# A minibinder for an archaeal DNA polymerase sliding clamp

The target is a DNA polymerase sliding clamp from Archaea.

Target sequence: MSFKVVSSNLEAWRALADALAGLVEEASFEVSPEGISLRAMDPSRVAMVSLTWTSASFEEYSCGSSTTISIRVDDLRKVMKRADKKDKVTMELGEGNLTFRLRNGYEREFVVPLVEAGEALRPLPKLSFNVQAKILQRSLRKLLEDVEAISDHITLSARQDSIEFSGKSELGRVRARLTTSDPDLLELIVKEPSEATYSLEYLADFVKSVKPAEVATLEFSSKMPIKLSFPLDERGSLMEFYLAPRME

Starting binder sequence: MLDKYDLEDAEDVQKAMEELMKEYGKEEAYKILKEKAEEAFKDDPENEDKKENILEDIKFMFGVK

Co-folded model of the target and the binder:
Amino acid sequence: MSFKVVSSNLEAWRALADALAGLVEEASFEVSPEGISLRAMDPSRVAMVSLTWTSASFEEYSCGSSTTISIRVDDLRKVMKRADKKDKVTMELGEGNLTFRLRNGYEREFVVPLVEAGEALRPLPKLSFNVQAKILQRSLRKLLEDVEAISDHITLSARQDSIEFSGKSELGRVRARLTTSDPDLLELIVKEPSEATYSLEYLADFVKSVKPAEVATLEFSSKMPIKLSFPLDERGSLMEFYLAPRME
Amino acid sequence: MLDKYDLEDAEDVQKAMEELMKEYGKEEAYKILKEKAEEAFKDDPENEDKKENILEDIKFMFGVK
């Protein structure tokens, strides 16, 4: 079995490592000639990260046949913490290990042991959503941080021309409303007015994991799960996040 | 009201959920849909995996742990 990739997109690697660390201790890369995919769900089964990383996104991509490569998330994070912005990342499968090489001038090599794969996760059901919003990621992150200062949950409320984010507690209230005239709200599609409430811890942690300059696509319906999507590049690679609604 | 929905079809499950929540509220809608799924797949060992998957999907959709 052979598998080797070369990537110059360090920020995607860091985003993945950080997103996984918020959910799981171990993660499994499903590698094939078409690319890398991964699904990870937290132990409480309320949040899921899904990665599609097409082979076209890599400078070099070599995969003999499909296999699963499982490692500890902490090991991945430690490697990515050593990387500089300009490093090229090589990831190569060996016997019982996964080797990362970081190169910018001279090369540094980190060998990480493989762990046994857990049970494969099936995809979440395909949901339809009444609301789709495209928001600058940095604006969404800042907004979530503001609400997190006073509340452990956030309520999203969308109407034809606006989407409102709010939280309330004994400490006060935060409200932020974006309209279709606001430059940070790039698109808003509302098939039906919708309202739902979500745990801020999961949502804020995920949004913090991705780059500030990216656009986030956010989809939800009343009292239903929310989906966030972050393109990793312009070649079809995508990181998605699903979060179940609060029961109340 | 649920007879027209195929519980193996995620879009149908979502539609059923929405209809039930409009009439009964979220907690009662969950109980009704859960019971319907349990009944639809009971007494068949080949359906046990399907039943578990559908119940997990329903829990996720409602936000039930």
């Amino acid at each position: 079995m052979s598998f080797k990739v070369v990537s110059s997109n360090l920020e995607a690697w860091r985003a993945l490592a950080d997103a996984l660390a918020g959910l799981v201790e171990e993660a499994s890369f499903e590698v094939s000639p078409e690319g890398i995919s991964l699904r990870a769900m937290d132990p409480s089964r309320v949040a899921m990260v899904s990665l599609t990383w097409t082979s076209a996104s890599f400078e070099e991509y070599s995969c003999g046949s499909s296999t699963t490569i499982s490692i500890r998330v902490d090991d991945l994070r430690k490697v990515m913490k050593r990387a500089d912005k300009k490093d090229k990342v090589t990831m190569e499968l060996g016997e019982g290990n996964l080797t990362f090489r970081l190169r910018n001038g001279y090369e540094r090599e980190f060998v990480v042991p493989l762990v046994e794969a857990g049970e494969a996760l099936r995809p979440l059901p395909k949901l339809s959503f009444n609301v789709q919003a495209k928001i600058l990621q940095r604006s969404l992150r800042k907004l979530l941080e503001d609400v997190e200062a006073i509340s452990d949950h956030i309520t999203l409320s969308a109407r034809q021309d606006s989407i409102e984010f709010s939280g309330k507690s004994e400490l006060g209230r935060v409200r932020a409303r974006l309209t279709t005239s606001d430059p940070d709200l790039l698109e808003l599609i509302v098939k039906e007015p919708s309202e739902a409430t979500y745990s801020l811890e999961y949502l804020a942690d995920f949004v913090k994991s991705v780059k500030p300059a990216e656009v986030a696509t956010l989809e939800f319906s009343s009292k239903m799960p929310i989906k966030l999507s972050f393109p990793l590049d312009e070649r079809g690679s995508l990181m998605e996040f699903y979060l179940a609604p609060r029961m109340e | 009201m649920l007879d027209k929905y195929d519980l193996e079809d995620a879009e149908d499950v979502q539609k059923a959920m929405e209809e039930l929540m409009k009439e009964y509220g979220k907690e009662e809608a969950y109980k009704i849909l859960k019971e319907k799924a349990e009944e639809a797949f009971k007494d068949d060992p080949e359906n046990e995996d399907k039943k578990e998957n559908i119940l997990e999907d329903i829990k996720f959709m409602f936000g039930v742990k």

All structures here are predicted, and each outcome comes from comparing computed interfaces rather than from measurement.

## The binder's tail and the target's Pro245 loop

The first variant changes the binder's methionine 21 to tyrosine and glycine 63 to methionine, and it scores far below the starting design, which remains the parent. In the parent, Met21 in helix 1 rests against the target's Lys223, while Gly63 in the C-terminal loop only grazes the target's Ala244, Pro245 and Met247. The variant cannot be placed reliably on the target. Both mutations add bulk, and either could be responsible.

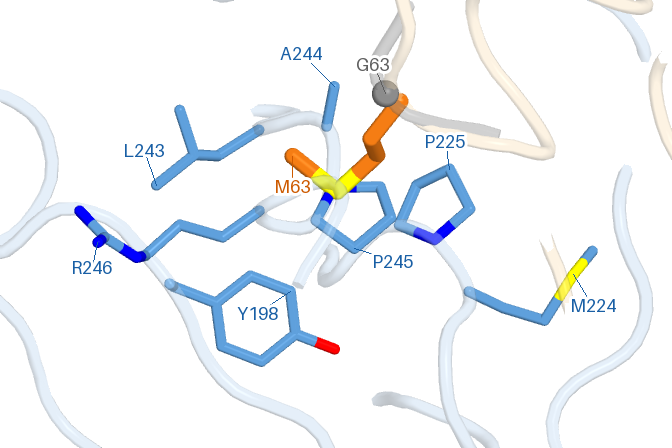
Glycine 63 to methionine, laid onto the parent's pose near Ala244, Pro245 and Arg246, with the old residue gray, the new one orange and the target's residues blue. These views use one predicted model apiece and draw its polar contacts as dashes; the text goes by what most predictions agree on, which may be fewer bonds.

Mutating only glycine 63 to arginine gives a large predicted loss. The light contact with the target's Pro245 loop gives way to an uncertain binding mode. Glycine needs little room and allows unusual backbone angles, so the tail may depend on it to turn so close to the target.

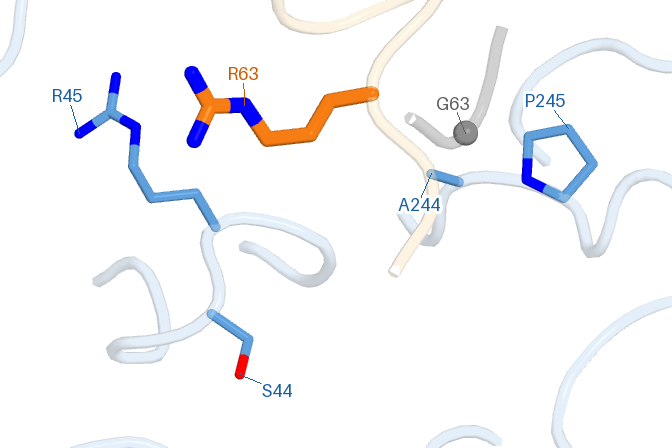
Glycine 63 to arginine, with the target's Ser44, Arg45, Ala244 and Pro245.

## Helix 3 and the hydrophobic pocket

With phenylalanine 60 changed to glutamate, the binder is predicted to bind far worse. The parent's Phe60 projects from helix 3 into a pocket lined by the target's Val46, Leu124, Pro225, Tyr242, Leu243 and Ala244. With Glu60, no dependable arrangement emerges. A carboxylate is costly to remove from water, and this largely nonpolar pocket probably offers little in return.

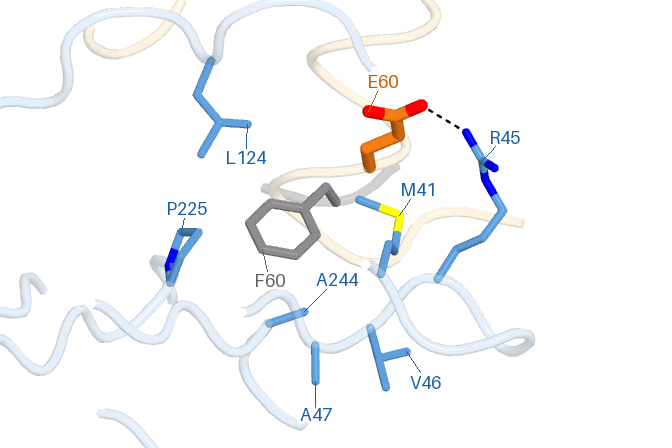
Phenylalanine 60 to glutamate among the target's Met41, Val46, Leu124, Pro225 and Ala244.

Changing aspartate 57 to serine, one helical turn away, is expected to reduce affinity. The binder's Asp57 forms a salt bridge with the target's Arg122 and lies against Pro125. Ser57 instead touches the target's Met224, with the binder in a different pose. This suggests that the charge pair helps to set the position of helix 3.

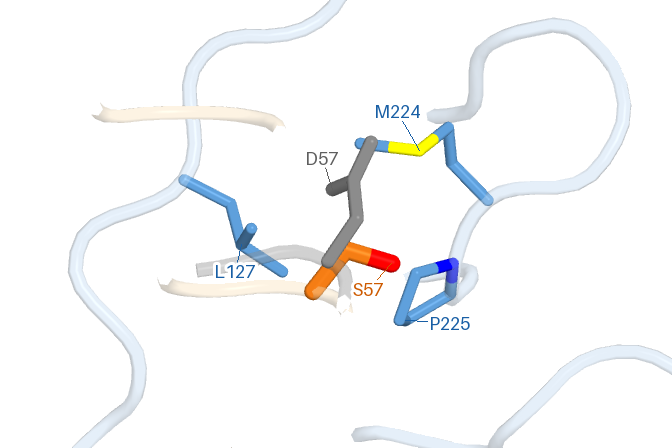
Aspartate 57 to serine, with the old binder laid onto the new pose beside the target's Leu127, Met224 and Pro225.

The next variant pairs phenylalanine 60 to leucine with phenylalanine 62 to isoleucine, and the predicted loss is large. In the parent's helix 3, Phe60 fills the pocket and Phe62 just brushes the target's Pro245 and Met247. The variant's placement is unreliable. Both replacements remain hydrophobic, so size or shape seems to matter, although the two effects cannot be separated here.

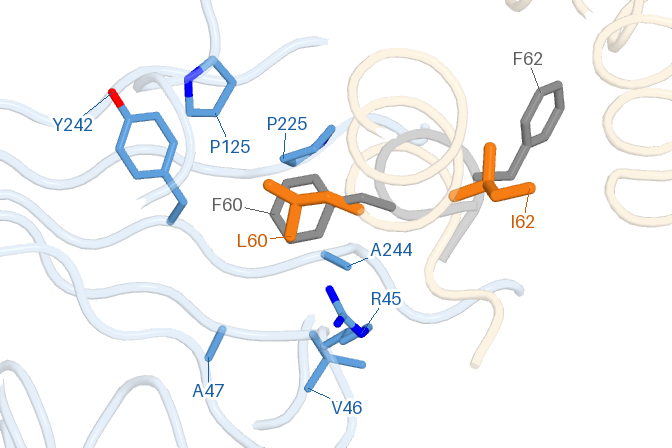
Phenylalanine 60 to leucine and phenylalanine 62 to isoleucine, with the target's Val46, Pro125, Pro225, Tyr242 and Ala244.

Lysine 26 to serine together with phenylalanine 60 to aspartate scores far below the parent. The binder's Lys26, in helix 2, lies against the target's Lys223 and Met247 and hydrogen bonds to the backbone of Arg246. The variant has no trustworthy pose to compare. Asp60 would put a charge in the pocket, as Glu60 does, which could explain the result without any contribution from Ser26.

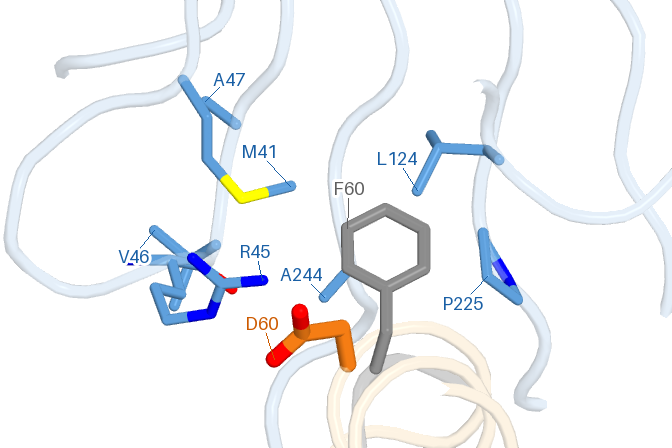
Phenylalanine 60 to aspartate, laid onto the parent's pose near the target's Met41, Val46, Leu124 and Pro225.

## The helical bundle and the edges of the interface

Mutating isoleucine 54 to glutamate is expected to reduce affinity greatly. Ile54, in the binder's helix 3, has no consistent contact with the target, yet replacing it leaves the complex poorly defined. Interface contacts do not explain this. The isoleucine may help hold the binder's helices together, a job that a charged side chain does badly.

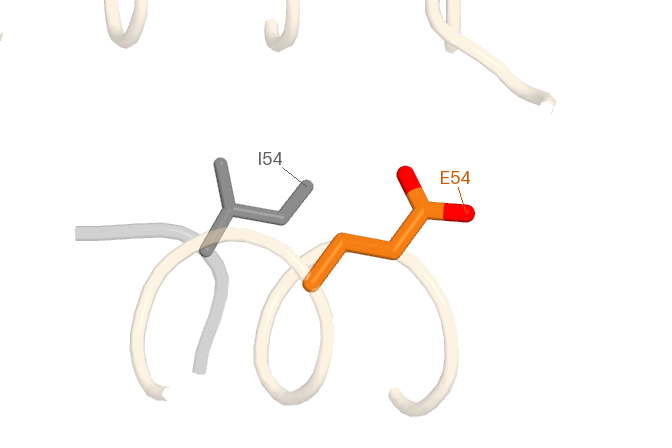
Isoleucine 54 to glutamate, with no target residue close enough to be drawn.

Changing alanine 10 to serine and lysine 26 to aspartate gives a predicted gain, and this variant becomes the parent. In the binder's helix 1, Ser10 keeps the alanine's contact with the target's Pro125 and adds a hydrogen bond to the backbone of Lys126. In helix 2, Asp26 gives up the lysine's contacts with the target's Arg246 and Met247 but forms a salt bridge with Lys223, replacing neighbouring like charges with an attractive pair. The binder's Gln14 loses its hydrogen bond to the side chain of the target's Ser128 while keeping the one to its backbone. Both mutations make chemical sense, and neither can be credited alone.

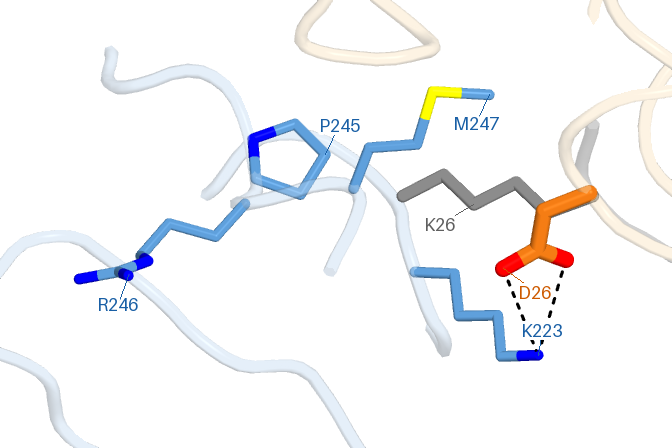
Lysine 26 to aspartate, with the target's Lys223, Pro245, Arg246 and Met247.

On this parent, asparagine 53 to leucine combined with phenylalanine 60 to leucine is predicted to bind far worse. Asn53, in the binder's helix 3, hydrogen bonds to the target's Arg122 through both backbone and side chain. Leucine has no polar side-chain group to offer, and position 60 simultaneously loses its ring. The resulting pose is too uncertain to show which matters more.

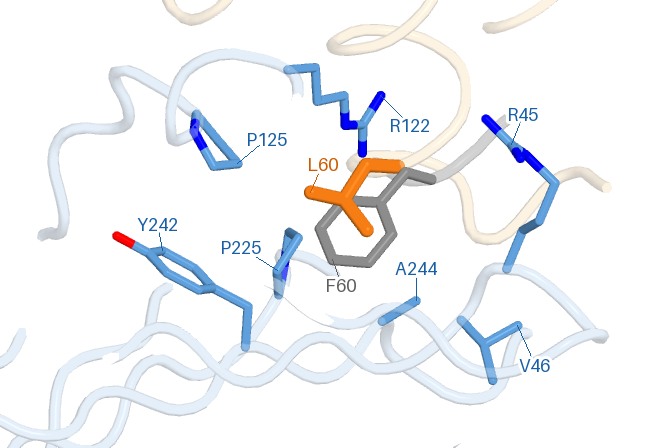
Phenylalanine 60 to leucine, with the target's Val46, Arg122, Pro125, Pro225 and Tyr242.

Phenylalanine 60 to valine with lysine 65 to leucine also brings a large predicted loss. In the parent, the binder's terminal Lys65 touches the target's Val46. Now the binder shifts: Leu65 enters the pocket and hydrogen bonds to the backbone of the target's Arg45, while Val60 moves out to the target's Pro125 and Leu127. Helix 1 loses its contacts from Ser10 to the target's Pro125, and from Gln14 and Met17 to Met224. Filling the pocket from another position apparently does not make up for displacing the rest of the binder.

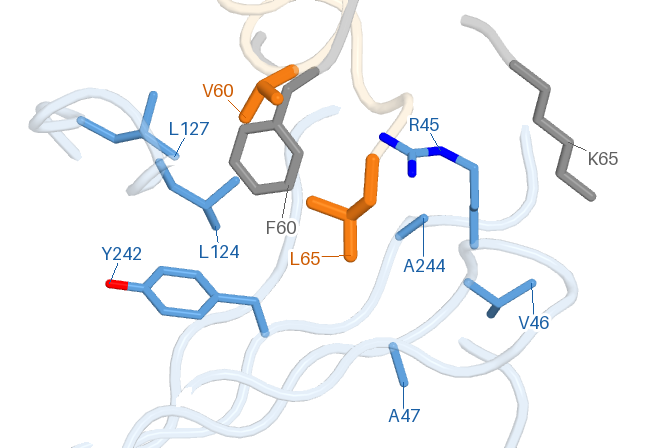
Phenylalanine 60 to valine and lysine 65 to leucine, with the old binder laid onto the new pose near the target's Val46, Leu124, Leu127 and Tyr242.

A variant with glutamine 14 changed to arginine scores far below the parent. From helix 1, Gln14 fits against the target's Leu127, Ser128 and Met224 and hydrogen bonds to the Ser128 backbone. Arg14 still touches Met224, and both it and the binder's Glu11 hydrogen bond to Ser128, but the backbone bond and the Leu127 contact disappear. Further away, the binder's Met61 and Val64 lose touch with the target's Met224 and Met247, respectively. The longer side chain may loosen the fit by more than the new hydrogen bonds repay.

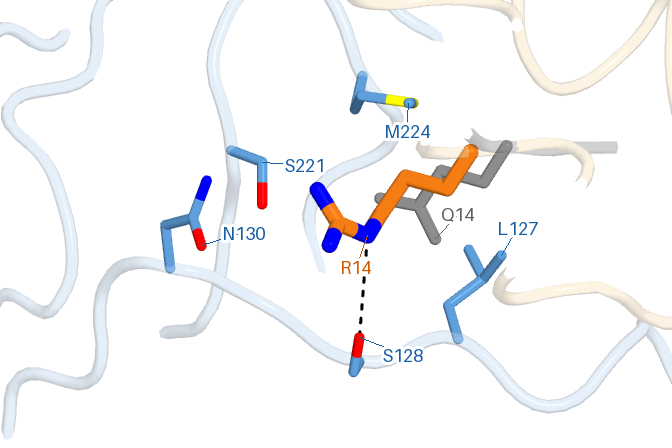
Glutamine 14 to arginine, with the target's Leu127, Ser128, Asn130 and Met224.

## The pocket and its rim

Lysine 65 to phenylalanine, at the binder's C terminus, is predicted to bind worse. The ring extends the lysine's contact with the target's Val46 to Arg45 and Ala244. The binder also gains contacts from Asp26, Glu56 and Phe60 to the target's Met247, Arg122 and Met48, respectively. However, Ser10 leaves the target's Pro125, Asp26 lies less closely against Lys223, and Asn53 loses its backbone hydrogen bond to Arg122. As with Leu65, a hydrophobic end may gain local contact at the expense of the overall fit.

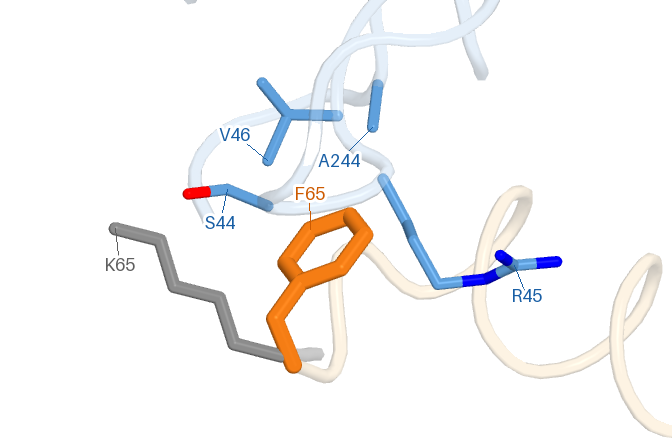
Lysine 65 to phenylalanine, with the target's Ser44, Arg45, Val46 and Ala244.

Changing aspartate 26 to methionine in helix 2 gives a predicted loss. The binder's Met26 lies against the target's Lys223 and also reaches Met247, but it cannot form the aspartate's salt bridge. Since nothing else is mutated, this supports the inference that pairing with Lys223 is worth more than extra nonpolar contact.

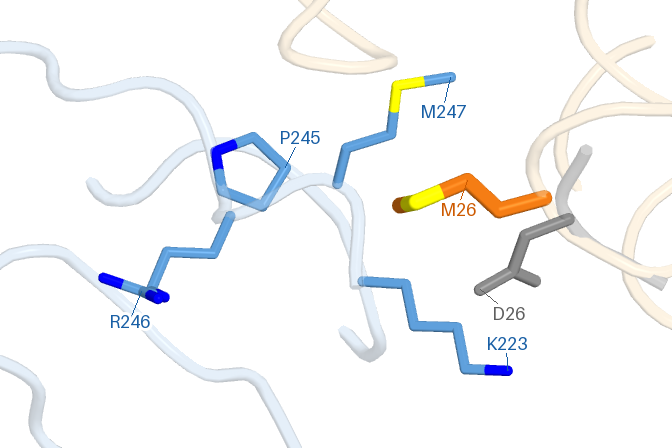
Aspartate 26 to methionine, with the target's Lys223, Pro245, Arg246 and Met247.

Phenylalanine 60 to leucine, now on its own, is expected to reduce affinity sharply. Where the ring sits among the target's Val46, Leu124, Pro225 and Tyr242, leucine yields no reliable complex. This mutation could therefore account for both earlier double variants containing it, which say little about Ile62 or Leu53. Taken with the valine and acidic variants, it suggests that position 60 needs a large, flat, nonpolar side chain.

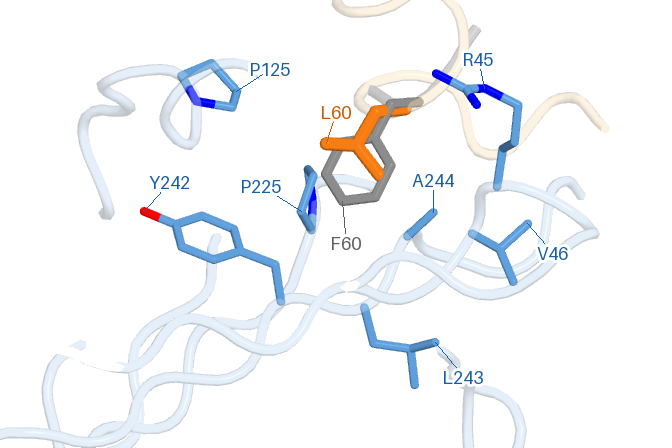
Phenylalanine 60 to leucine among the target's Val46, Pro125, Pro225, Tyr242, Leu243 and Ala244.

## Around the target's Lys223 and Met247

Aspartate 26 to proline plus asparagine 53 to glutamate scores far below the parent. The binder's Pro26 scarcely reaches the target's Lys223 and Met247, and the salt bridge is gone. Glu53 still touches the target's Arg122, but without the asparagine's hydrogen bonds, and the binder's Glu56 loses its salt bridge to that arginine. An extra acid near a basic residue does not guarantee a new pair. Contacts suffer at both sites, so neither mutation can be singled out.

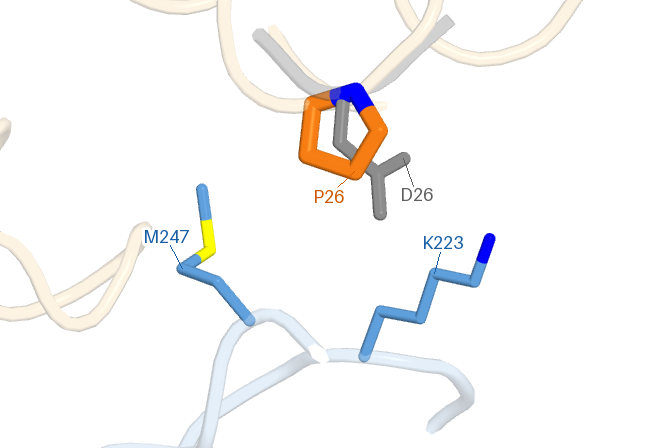
Aspartate 26 to proline, with the target's Lys223 and Met247.

Mutating phenylalanine 62 to leucine produces a large predicted loss. In the current parent, this helix 3 ring rests on the target's Met247, whereas Leu62 only skims Pro245 and Met247. That small difference hardly explains the size of the loss. The ring may also brace the end of the helix against the rest of the binder.

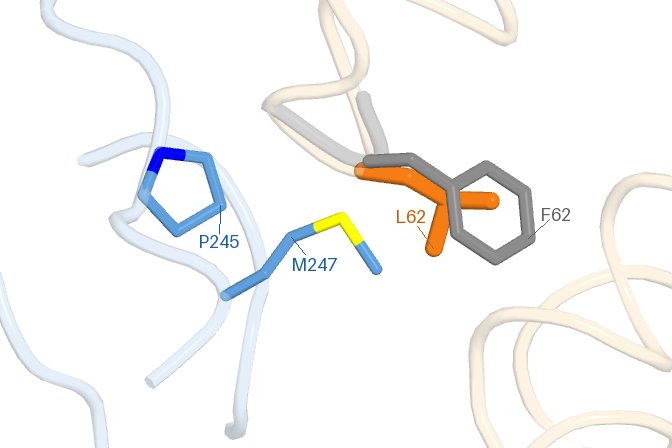
Phenylalanine 62 to leucine, with the target's Pro245 and Met247.

Changing methionine 17 to lysine in helix 1 is expected to enhance affinity, and the mutation is carried forward. The binder's Lys17 keeps the methionine's contact with the target's Met224 and adds a hydrogen bond to the backbone of Lys223. Lysine plausibly suits this edge because its hydrocarbon stem can cover a nonpolar surface while its amino group reaches a carbonyl. Elsewhere, the binder's Asp26 gains a hydrogen bond to the backbone of the target's Glu248, Glu27 touches the target's Met247, and Phe60 adds contact with Pro125.

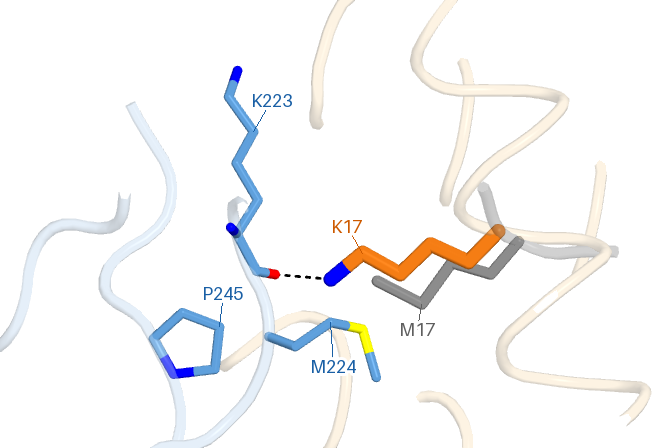
Methionine 17 to lysine, with the target's Lys223, Met224 and Pro245.

## What the target wants from a binder

The best design overall carries alanine 10 to serine, methionine 17 to lysine and lysine 26 to aspartate. It is predicted to bind far better than the starting design, and its interface is modelled with confidence.

Final binder sequence: MLDKYDLEDSEDVQKAKEELMKEYGDEEAYKILKEKAEEAFKDDPENEDKKENILEDIKFMFGVK

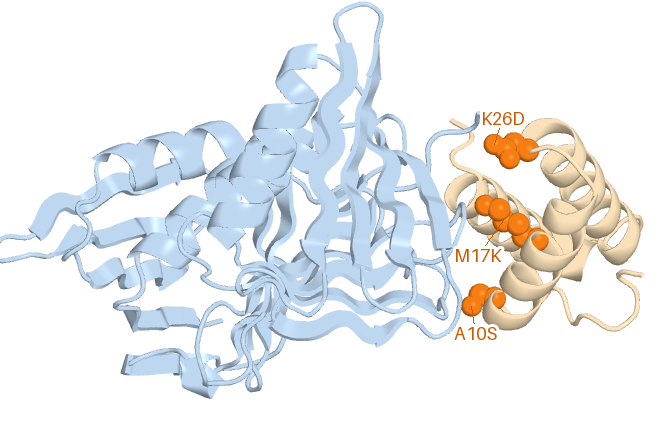
The final complex, with the target pale blue, the binder pale orange and the side chains that differ from the start as orange spheres.

The predictions favor an aromatic anchor at binder position 60, with phenylalanine filling the pocket formed by the target's Met41, Val46, Leu124, Pro125, Pro225, Tyr242, Leu243 and Ala244. The binder's Met61 and Val64, never varied here, extend the nonpolar contact. Around that anchor, the predictions favor complementary charges: the binder's Asp57 with the target's Arg122, Glu56 with Arg45 and Arg122, and Asp26 with Lys223, with the binder's Asn53 also hydrogen bonding to Arg122. Along helix 1, the preferred design uses Ser10, Gln14 and Lys17, each of which both touches the target's surface and hydrogen bonds to its backbone.

The predictions argue against smaller or acidic residues at binder position 60, long side chains at 63, arginine at 14, hydrophobic replacements at 65, and removing the acids at 26 or 57. They also favor keeping Ile54 and Phe62, which have little or no contact with the target but may hold the binder in the shape that the interface needs.